# Fitting a nanobody to (S)-2-haloacid dehalogenase

This site on the bacterial enzyme (S)-2-haloacid dehalogenase poses a mixed chemical problem. Its helices, loops and short strand set nonpolar side chains among polar and charged ones, so a binder must cover greasy patches while accommodating their water-loving neighbors. The structures and outcomes here are all computed predictions, judged at the interface rather than measured.

Target sequence: MPQRVIVFDVNETLLDLGGLDQPFQEVFGDTQAKSQWFAQLLNLALTVTIVEDYRDFSALGRTALELVAARHGLRLAEGQIKRILEQMQHLSPHADARPSLERLQAAGFRLAALTNSIPVVAQAQLHNAGLAPFFEAILSVDETRRFKPAPEPYRMAAQRLQVNTSDLRMVAVHDWDVIGAMAAGCQGAFVARGGIAFNALAPQPDVFETTLEAIAETIVRVDG

Starting nanobody: QVQLQESGGGLVQAGGSLRLTCALSERISSTYGLGWFRQPPGKEREFVASLSWGLGFAHYTDSVKGRFTISRDNAENTLYLQMNSLKTEDTAVYYCAASEVWIVKGERLFDYWGQGTQVTVSS

Predicted complex (target, then binder):
Amino acid sequence: MPQRVIVFDVNETLLDLGGLDQPFQEVFGDTQAKSQWFAQLLNLALTVTIVEDYRDFSALGRTALELVAARHGLRLAEGQIKRILEQMQHLSPHADARPSLERLQAAGFRLAALTNSIPVVAQAQLHNAGLAPFFEAILSVDETRRFKPAPEPYRMAAQRLQVNTSDLRMVAVHDWDVIGAMAAGCQGAFVARGGIAFNALAPQPDVFETTLEAIAETIVRVDG
Amino acid sequence: QVQLQESGGGLVQAGGSLRLTCALSERISSTYGLGWFRQPPGKEREFVASLSWGLGFAHYTDSVKGRFTISRDNAENTLYLQMNSLKTEDTAVYYCAASEVWIVKGERLFDYWGQGTQVTVSS
Repeated sequence: MPQRVIVFDVNETLLDLGGLDQPFQEVFGDTQAKSQWFAQLLNLALTVTIVEDYRDFSALGRTALELVAARHGLRLAEGQIKRILEQMQHLSPHADARPSLERLQAAGFRLAALTNSIPVVAQAQLHNAGLAPFFEAILSVDETRRFKPAPEPYRMAAQRLQVNTSDLRMVAVHDWDVIGAMAAGCQGAFVARGGIAFNALAPQPDVFETTLEAIAETIVRVDG
Repeated sequence: QVQLQESGGGLVQAGGSLRLTCALSERISSTYGLGWFRQPPGKEREFVASLSWGLGFAHYTDSVKGRFTISRDNAENTLYLQMNSLKTEDTAVYYCAASEVWIVKGERLFDYWGQGTQVTVSS
């Protein structure tokens, strides 16, 4: 049995946010608003974690839409907000997600998901994408009332998976997630999709590839 | 902490049907995962099916797909396993299990267990 449990981030790591382009084009007239929204959402998540005033990711996602809309000179109707947030539950996986999970499963790895999304959204996202059967557990930061990269989510994941944090490998396209996991005692794996850079000031993960397929191959070699 | 009580086991002929019930001692949140496991004679306990309590998403082991259905009744606080087209290899002690998060599979991750109910399928 491989020693490490492989833990996957969900949004952008496994699931392609490109599926939000159409709703953002319809509502904002500008698909750039999508990346503004997700950046705003993550900033709100960090803020509530630092000031200890937790709101769940869905509530923050709604607020972030309103903030970005205001910057675009718009006021969103409830139906427009619902359309965007509902589409979050129906995102397609990246093309390399299923083959990578299959490779890790075939190599005997335990697989789990750990996401900032609330449990019902995470469950729906992975079910609708056809990825849920690969994971033994779909974990959410919500029970910790702290967002990544705070240590509590990663410690909770270790506890739920009945291992030490040093037995987890966190796989993400977000350097702050990998940094947070490693600071909590996990191993990291950074997926540099499209050649995105990792924070040069942080400790570097020992698994670092440009695709999820290459990440899976390296994990089999390093942790297998 | 939630307690689980299985019932509905018994002796049934091959090809028959049986419905297992798992009563939960208290209401649980929508985040819970529930499951059925079984231990055949002389074998290790194995996964049968799991359910997301809030959303009703189900996962089944391959050998029971199309024959078994996991379901729940929120008002009665009860988990069910409907077993149709039973085979002699379905003979086992059946356990219901729960976790505070959805466990899709993975026996070791379920925190709460019932005491089990015997299902015997005769040829």

Each round mutates the parent, the best nanobody so far, and is compared with it. Residues are numbered sequentially along each chain and belong to the nanobody unless assigned to the target.

## Round 1

What does H59→D + I103→F do?

Result: Predicted binding is greatly reduced. In CDR2, H59 rests against target P133, whereas aspartate finds no stable partner. In CDR3, phenylalanine makes firmer contact with target A137, but L109 loses target L161. Either mutation could be responsible.

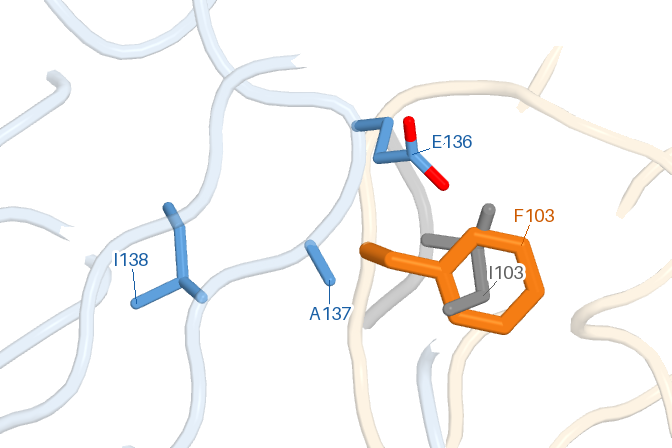
I103→F beside target E136, A137 and I138, with the old side chain gray, the new one orange and target residues blue. These views use one predicted model apiece and draw its polar contacts as dashes; some don't hold up in repeat predictions, and the text doesn't count them.

## Round 2

How does S52→M + E100→R fare?

Result: Predicted binding is sharply reduced. CDR2's S52 gives up its hydrogen bond to target Q123 for simple packing. CDR3's E100 forms a salt bridge with target R160, and arginine puts a like charge there instead, probably adding repulsion.

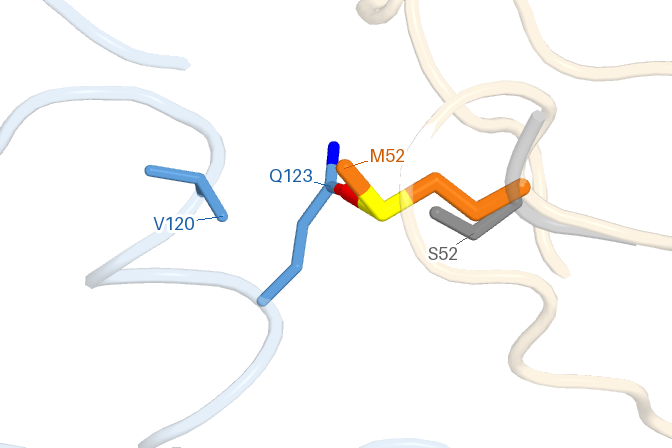
S52→M near target V120 and Q123.

## Round 3

What follows from F57→H + L109→D?

Result: Predicted binding is greatly reduced, and the variant cannot be placed reliably. In the parent, CDR2's F57 lies against target A124 and H127, and CDR3's L109 against target E136 and L161. Both replacements are more polar, and aspartate might also repel target E136.

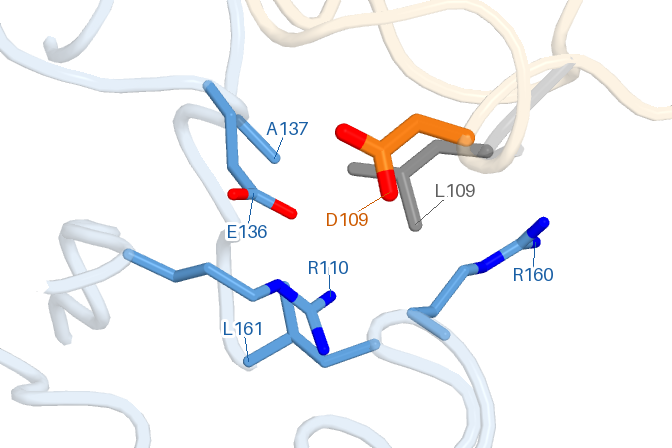
L109→D overlaid on the parent's pose, near target E136, R160 and L161.

## Round 4

What happens with R108→Q + L109→K?

Result: Predicted binding is much reduced, leaving no trustworthy model of the complex. R108 sits near the like charge of target R110, yet also leans on that residue and makes a backbone hydrogen bond to target Q162. Any relief from repulsion may be outweighed by lost packing, or by a charge replacing leucine beside target L161.

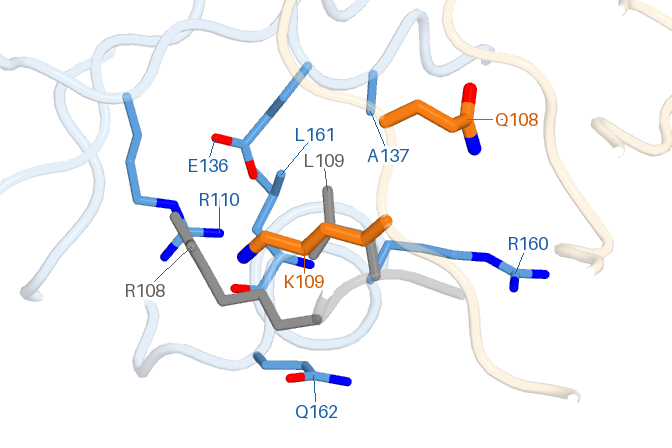
R108→Q + L109→K overlaid on the parent's pose, near target R110, E136, L161 and Q162.

## Round 5

How does F57→Y + V104→I compare with the parent?

Result: Predicted binding is improved, and both mutations are carried forward. Tyrosine preserves the ring's contacts with target A124 and H127. In CDR3, isoleucine keeps valine's backbone hydrogen bond to target E136 and contact with target I138, while also reaching target A132 and F135. Fuller nonpolar packing is a plausible cause, though neither mutation is tested alone.

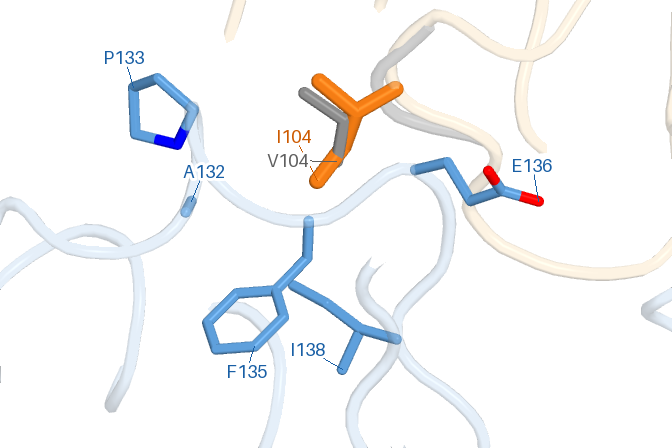
V104→I among target A132, F135, E136 and I138.

## Round 6

What is the effect of S52→D + L55→V?

Result: Predicted binding is strongly reduced. Aspartate only grazes target Q123, serine's hydrogen-bond partner, and the shorter valine loses leucine's hold on target V120. W102 also loses a backbone hydrogen bond with target I138, suggesting that the disturbance spreads from CDR2 to CDR3.

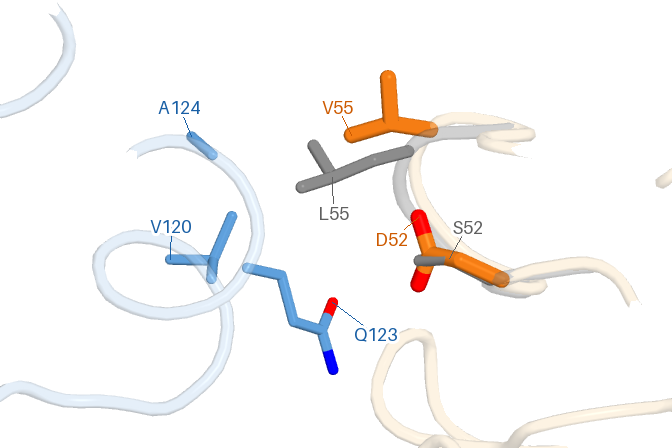
S52→D + L55→V beside target V120, Q123 and A124.

## Round 7

What comes of L55→A + K105→R?

Result: Predicted binding is essentially unchanged, so the parent stays. Alanine loses target V120, and S52's hydrogen bond to target Q123 disappears. In CDR3, lysine bonds to the target backbone at P133, while arginine extends this to target F134 and F135. Gains may offset losses, or these contacts may matter little.

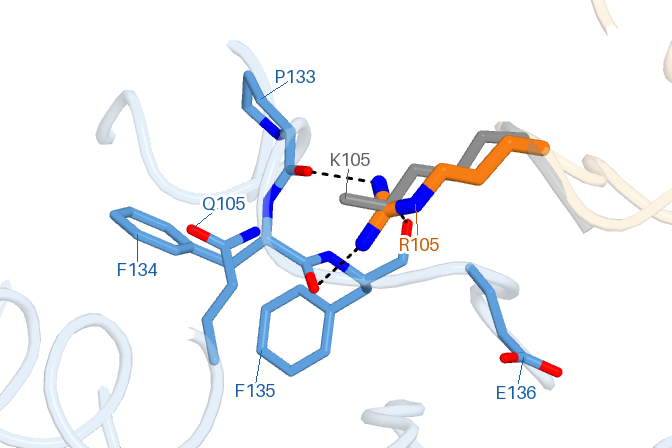
K105→R near target P133, F134, F135 and E136.

## Round 8

What does Y57→R do on its own?

Result: Predicted binding is greatly reduced, with no dependable placement on the target. Tyrosine lies against target A124 and H127, as phenylalanine did. This helical patch probably suits a broad, neutral ring better than a flexible, charged chain.

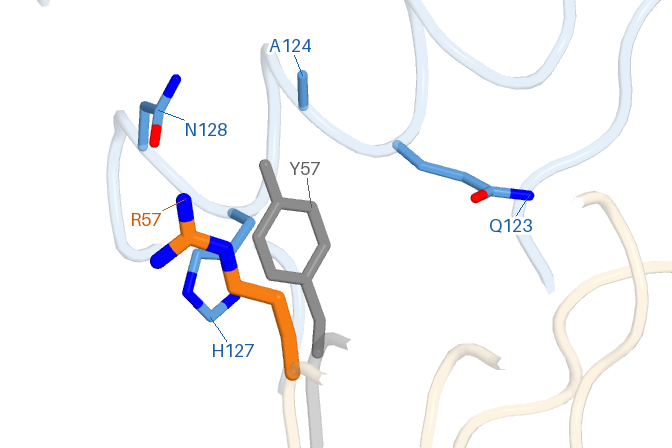
Y57→R beside target Q123, A124, H127 and N128.

## Round 9

How does the design respond to W102→Y?

Result: Predicted binding is improved, and Y102 joins the parent. Like tryptophan, this CDR3 tyrosine contacts target Q123 and I138 and pairs with the latter's backbone. It also packs against target H127 and hydrogen-bonds to it. The smaller, hydroxyl-bearing ring appears to suit this partly polar spot between helix and strand.

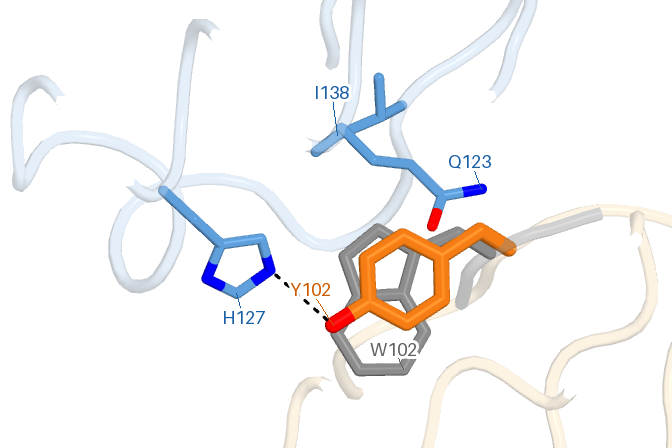
W102→Y among target Q123, H127 and I138.

## Round 10

Where does Y102→N + D111→P lead?

Result: Predicted binding is about unchanged, and the parent is kept. Asparagine retains target Q123 and the backbone bond to target I138, but gives up the ring's other contacts. Proline removes CDR3's salt bridge from D111 to target R160, and S52 loses its hydrogen bond. The contacts do not explain why these losses are tolerated.

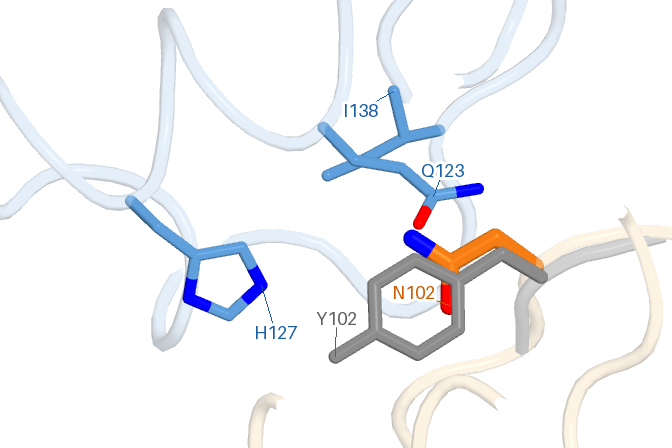
Y102→N with target Q123, H127 and I138.

## Round 11

What about Y102→P alone?

Result: Predicted binding is sharply reduced. Proline loses target H127 and the packing against target I138, though the backbone bond survives. Asparagine shows much the same contacts in round 10 without a net penalty, so proline's rigid backbone may be the difficulty. V101 also loses target L139, consistent with a distorted loop.

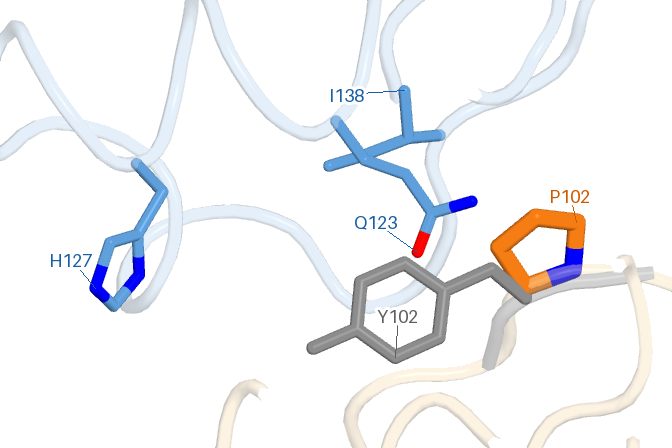
Y102→P with target Q123, H127 and I138.

## Round 12

How does S52→P fare?

Result: Predicted binding is reduced. Proline lacks serine's hydroxyl and merely brushes target Q123. T31 also loses target P119, L55 loses target Q123, and V101 loses target L139. With all three CDRs affected, a shift in how the nanobody sits may matter more than the missing hydrogen bond.

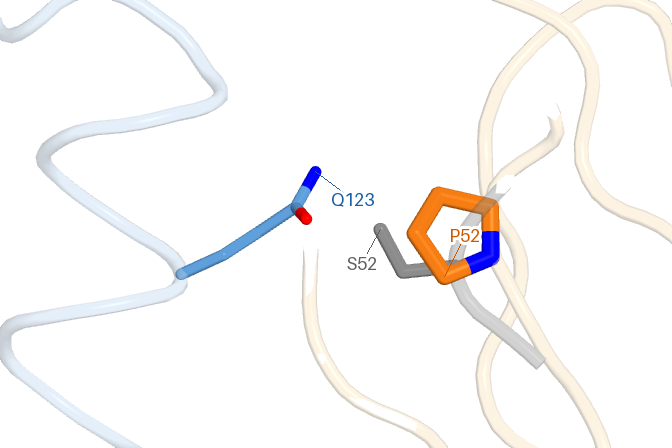
S52→P beside target Q123.

## Round 13

What happens with I104→M?

Result: Predicted binding is greatly reduced. Methionine keeps the backbone bond and lies against target F135 and E136, but loses target A132 and I138. Since valine and isoleucine both reach target I138, a compact, branched shape seems to count for more than hydrophobicity alone.

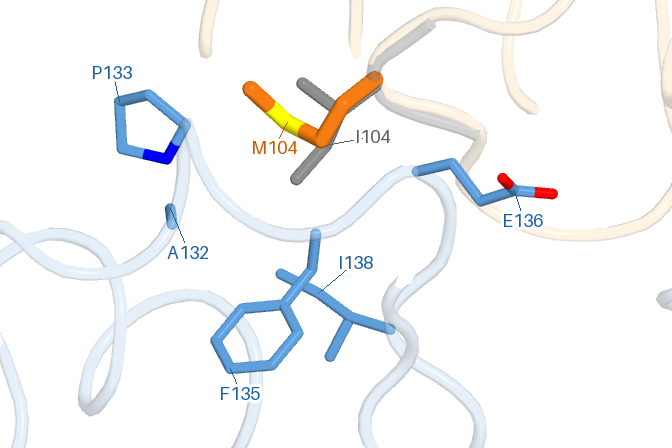
I104→M among target A132, F135, E136 and I138.

## Round 14

What does Y102→N + L109→A do?

Result: Predicted binding is much reduced. Asparagine again loses target H127, while alanine gives up leucine's packing against target E136 and L161. S52 and Y57 also lose interactions with target Q123. Because N102 is tolerated in round 10, suspicion falls on the shortened side chain at 109, though this pairing cannot prove it.

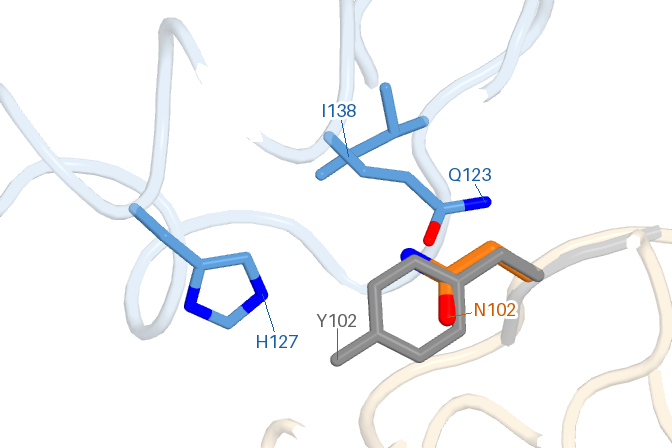
Y102→N near target Q123, H127 and I138.

## Round 15

What follows from Y57→P + E100→G?

Result: Predicted binding is strongly reduced, and the bound arrangement is uncertain. The mutations remove the ring covering target Q123, A124 and H127 and a salt bridge to target R160. Proline and glycine may also reshape their loops, and these effects cannot be separated.

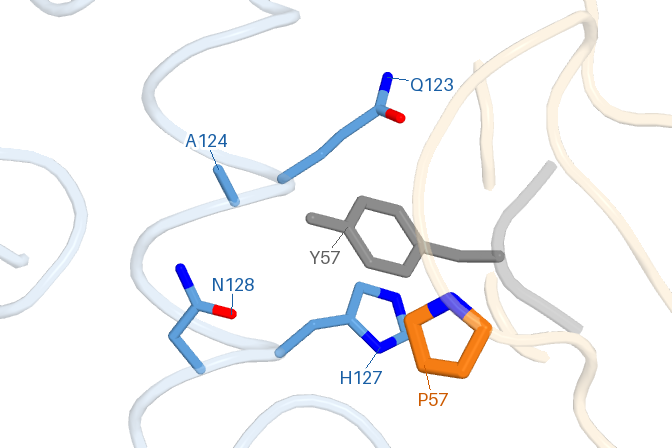
Y57→P overlaid on the parent's pose, near target Q123, A124 and H127.

## Round 16

How does I103→V + D111→E compare with the parent?

Result: Predicted binding is improved, and both mutations are kept. Valine, like isoleucine, only skims target E136 and A137. Glutamate maintains the salt bridge to target R160, while K105 stops packing against target E136. The longer acid might pair more comfortably, but the contacts offer no clear explanation.

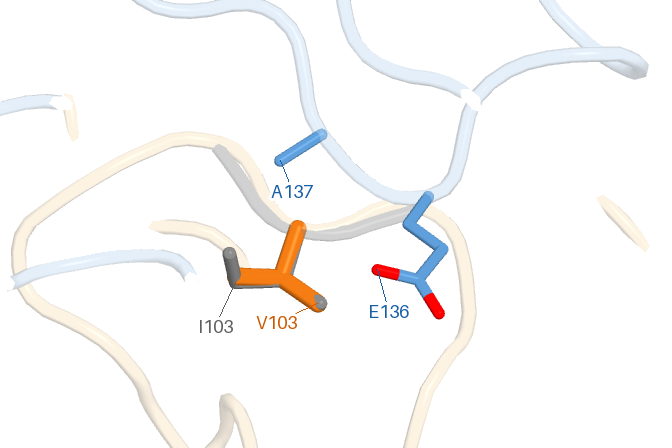
I103→V beside target E136 and A137.

## Round 17

What is the effect of S52→T + L55→Y?

Result: Predicted binding is greatly reduced, so neither mutation is kept. Threonine touches target Q123 without serine's hydrogen bond, and tyrosine contacts target V120 and Q123 as leucine does. K105 trades a backbone bond with target E136 for packing. Extra bulk in CDR2 may shift the fit.

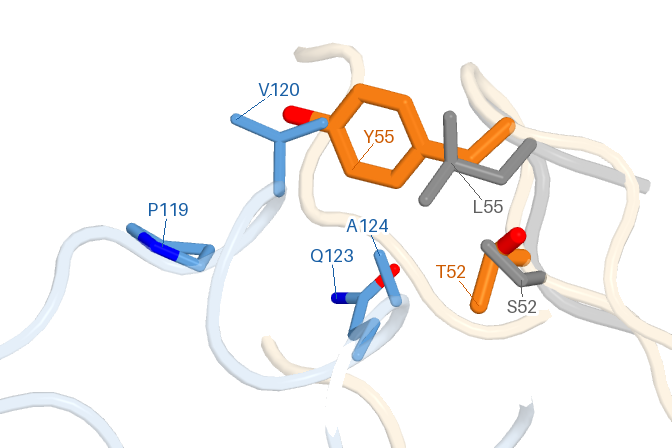
S52→T + L55→Y near target P119, V120, Q123 and A124.

## What this target wants

The best design comes from round 16 and carries F57→Y + W102→Y + I103→V + V104→I + D111→E. Its predicted binding is greatly improved over the start, and its interface is modelled with confidence.

Final nanobody: QVQLQESGGGLVQAGGSLRLTCALSERISSTYGLGWFRQPPGKEREFVASLSWGLGYAHYTDSVKGRFTISRDNAENTLYLQMNSLKTEDTAVYYCAASEVYVIKGERLFEYWGQGTQVTVSS

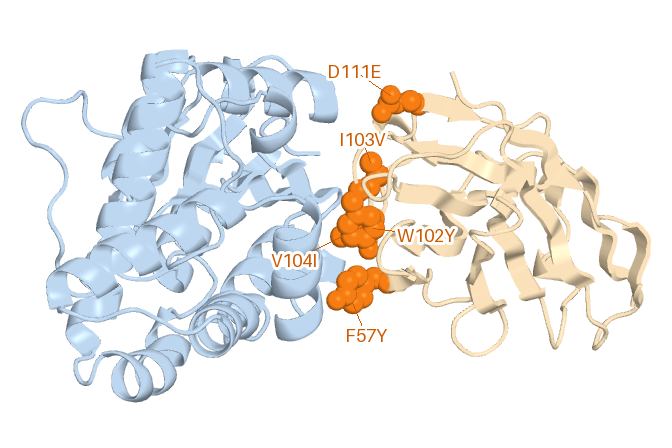
The final complex, with the target pale blue, the nanobody pale orange and side chains that differ from the start as orange spheres.

The predictions favor a CDR3 that pairs with the target backbone at E136 and I138. Tyrosine suits position 102, where it reaches target H127, and branched isoleucine suits 104, against target A132, F135 and I138. The favored design keeps leucine at 109 beside target L161, and acids at 100 and 111 facing target R160, although one variant loses the acid at 111 without a net cost.

In CDR2, the predictions favor tyrosine or phenylalanine at 57, over target A124 and H127, and serine at 52, beside target Q123. Serine's small size may matter more than its hydrogen bond, which is sometimes lost with little effect.

Single mutations argue against proline at 52 or 102, arginine at 57 and methionine at 104. Paired mutations warn, less directly, against enlarging 52, removing the acid at 100, and making 109 charged or very small.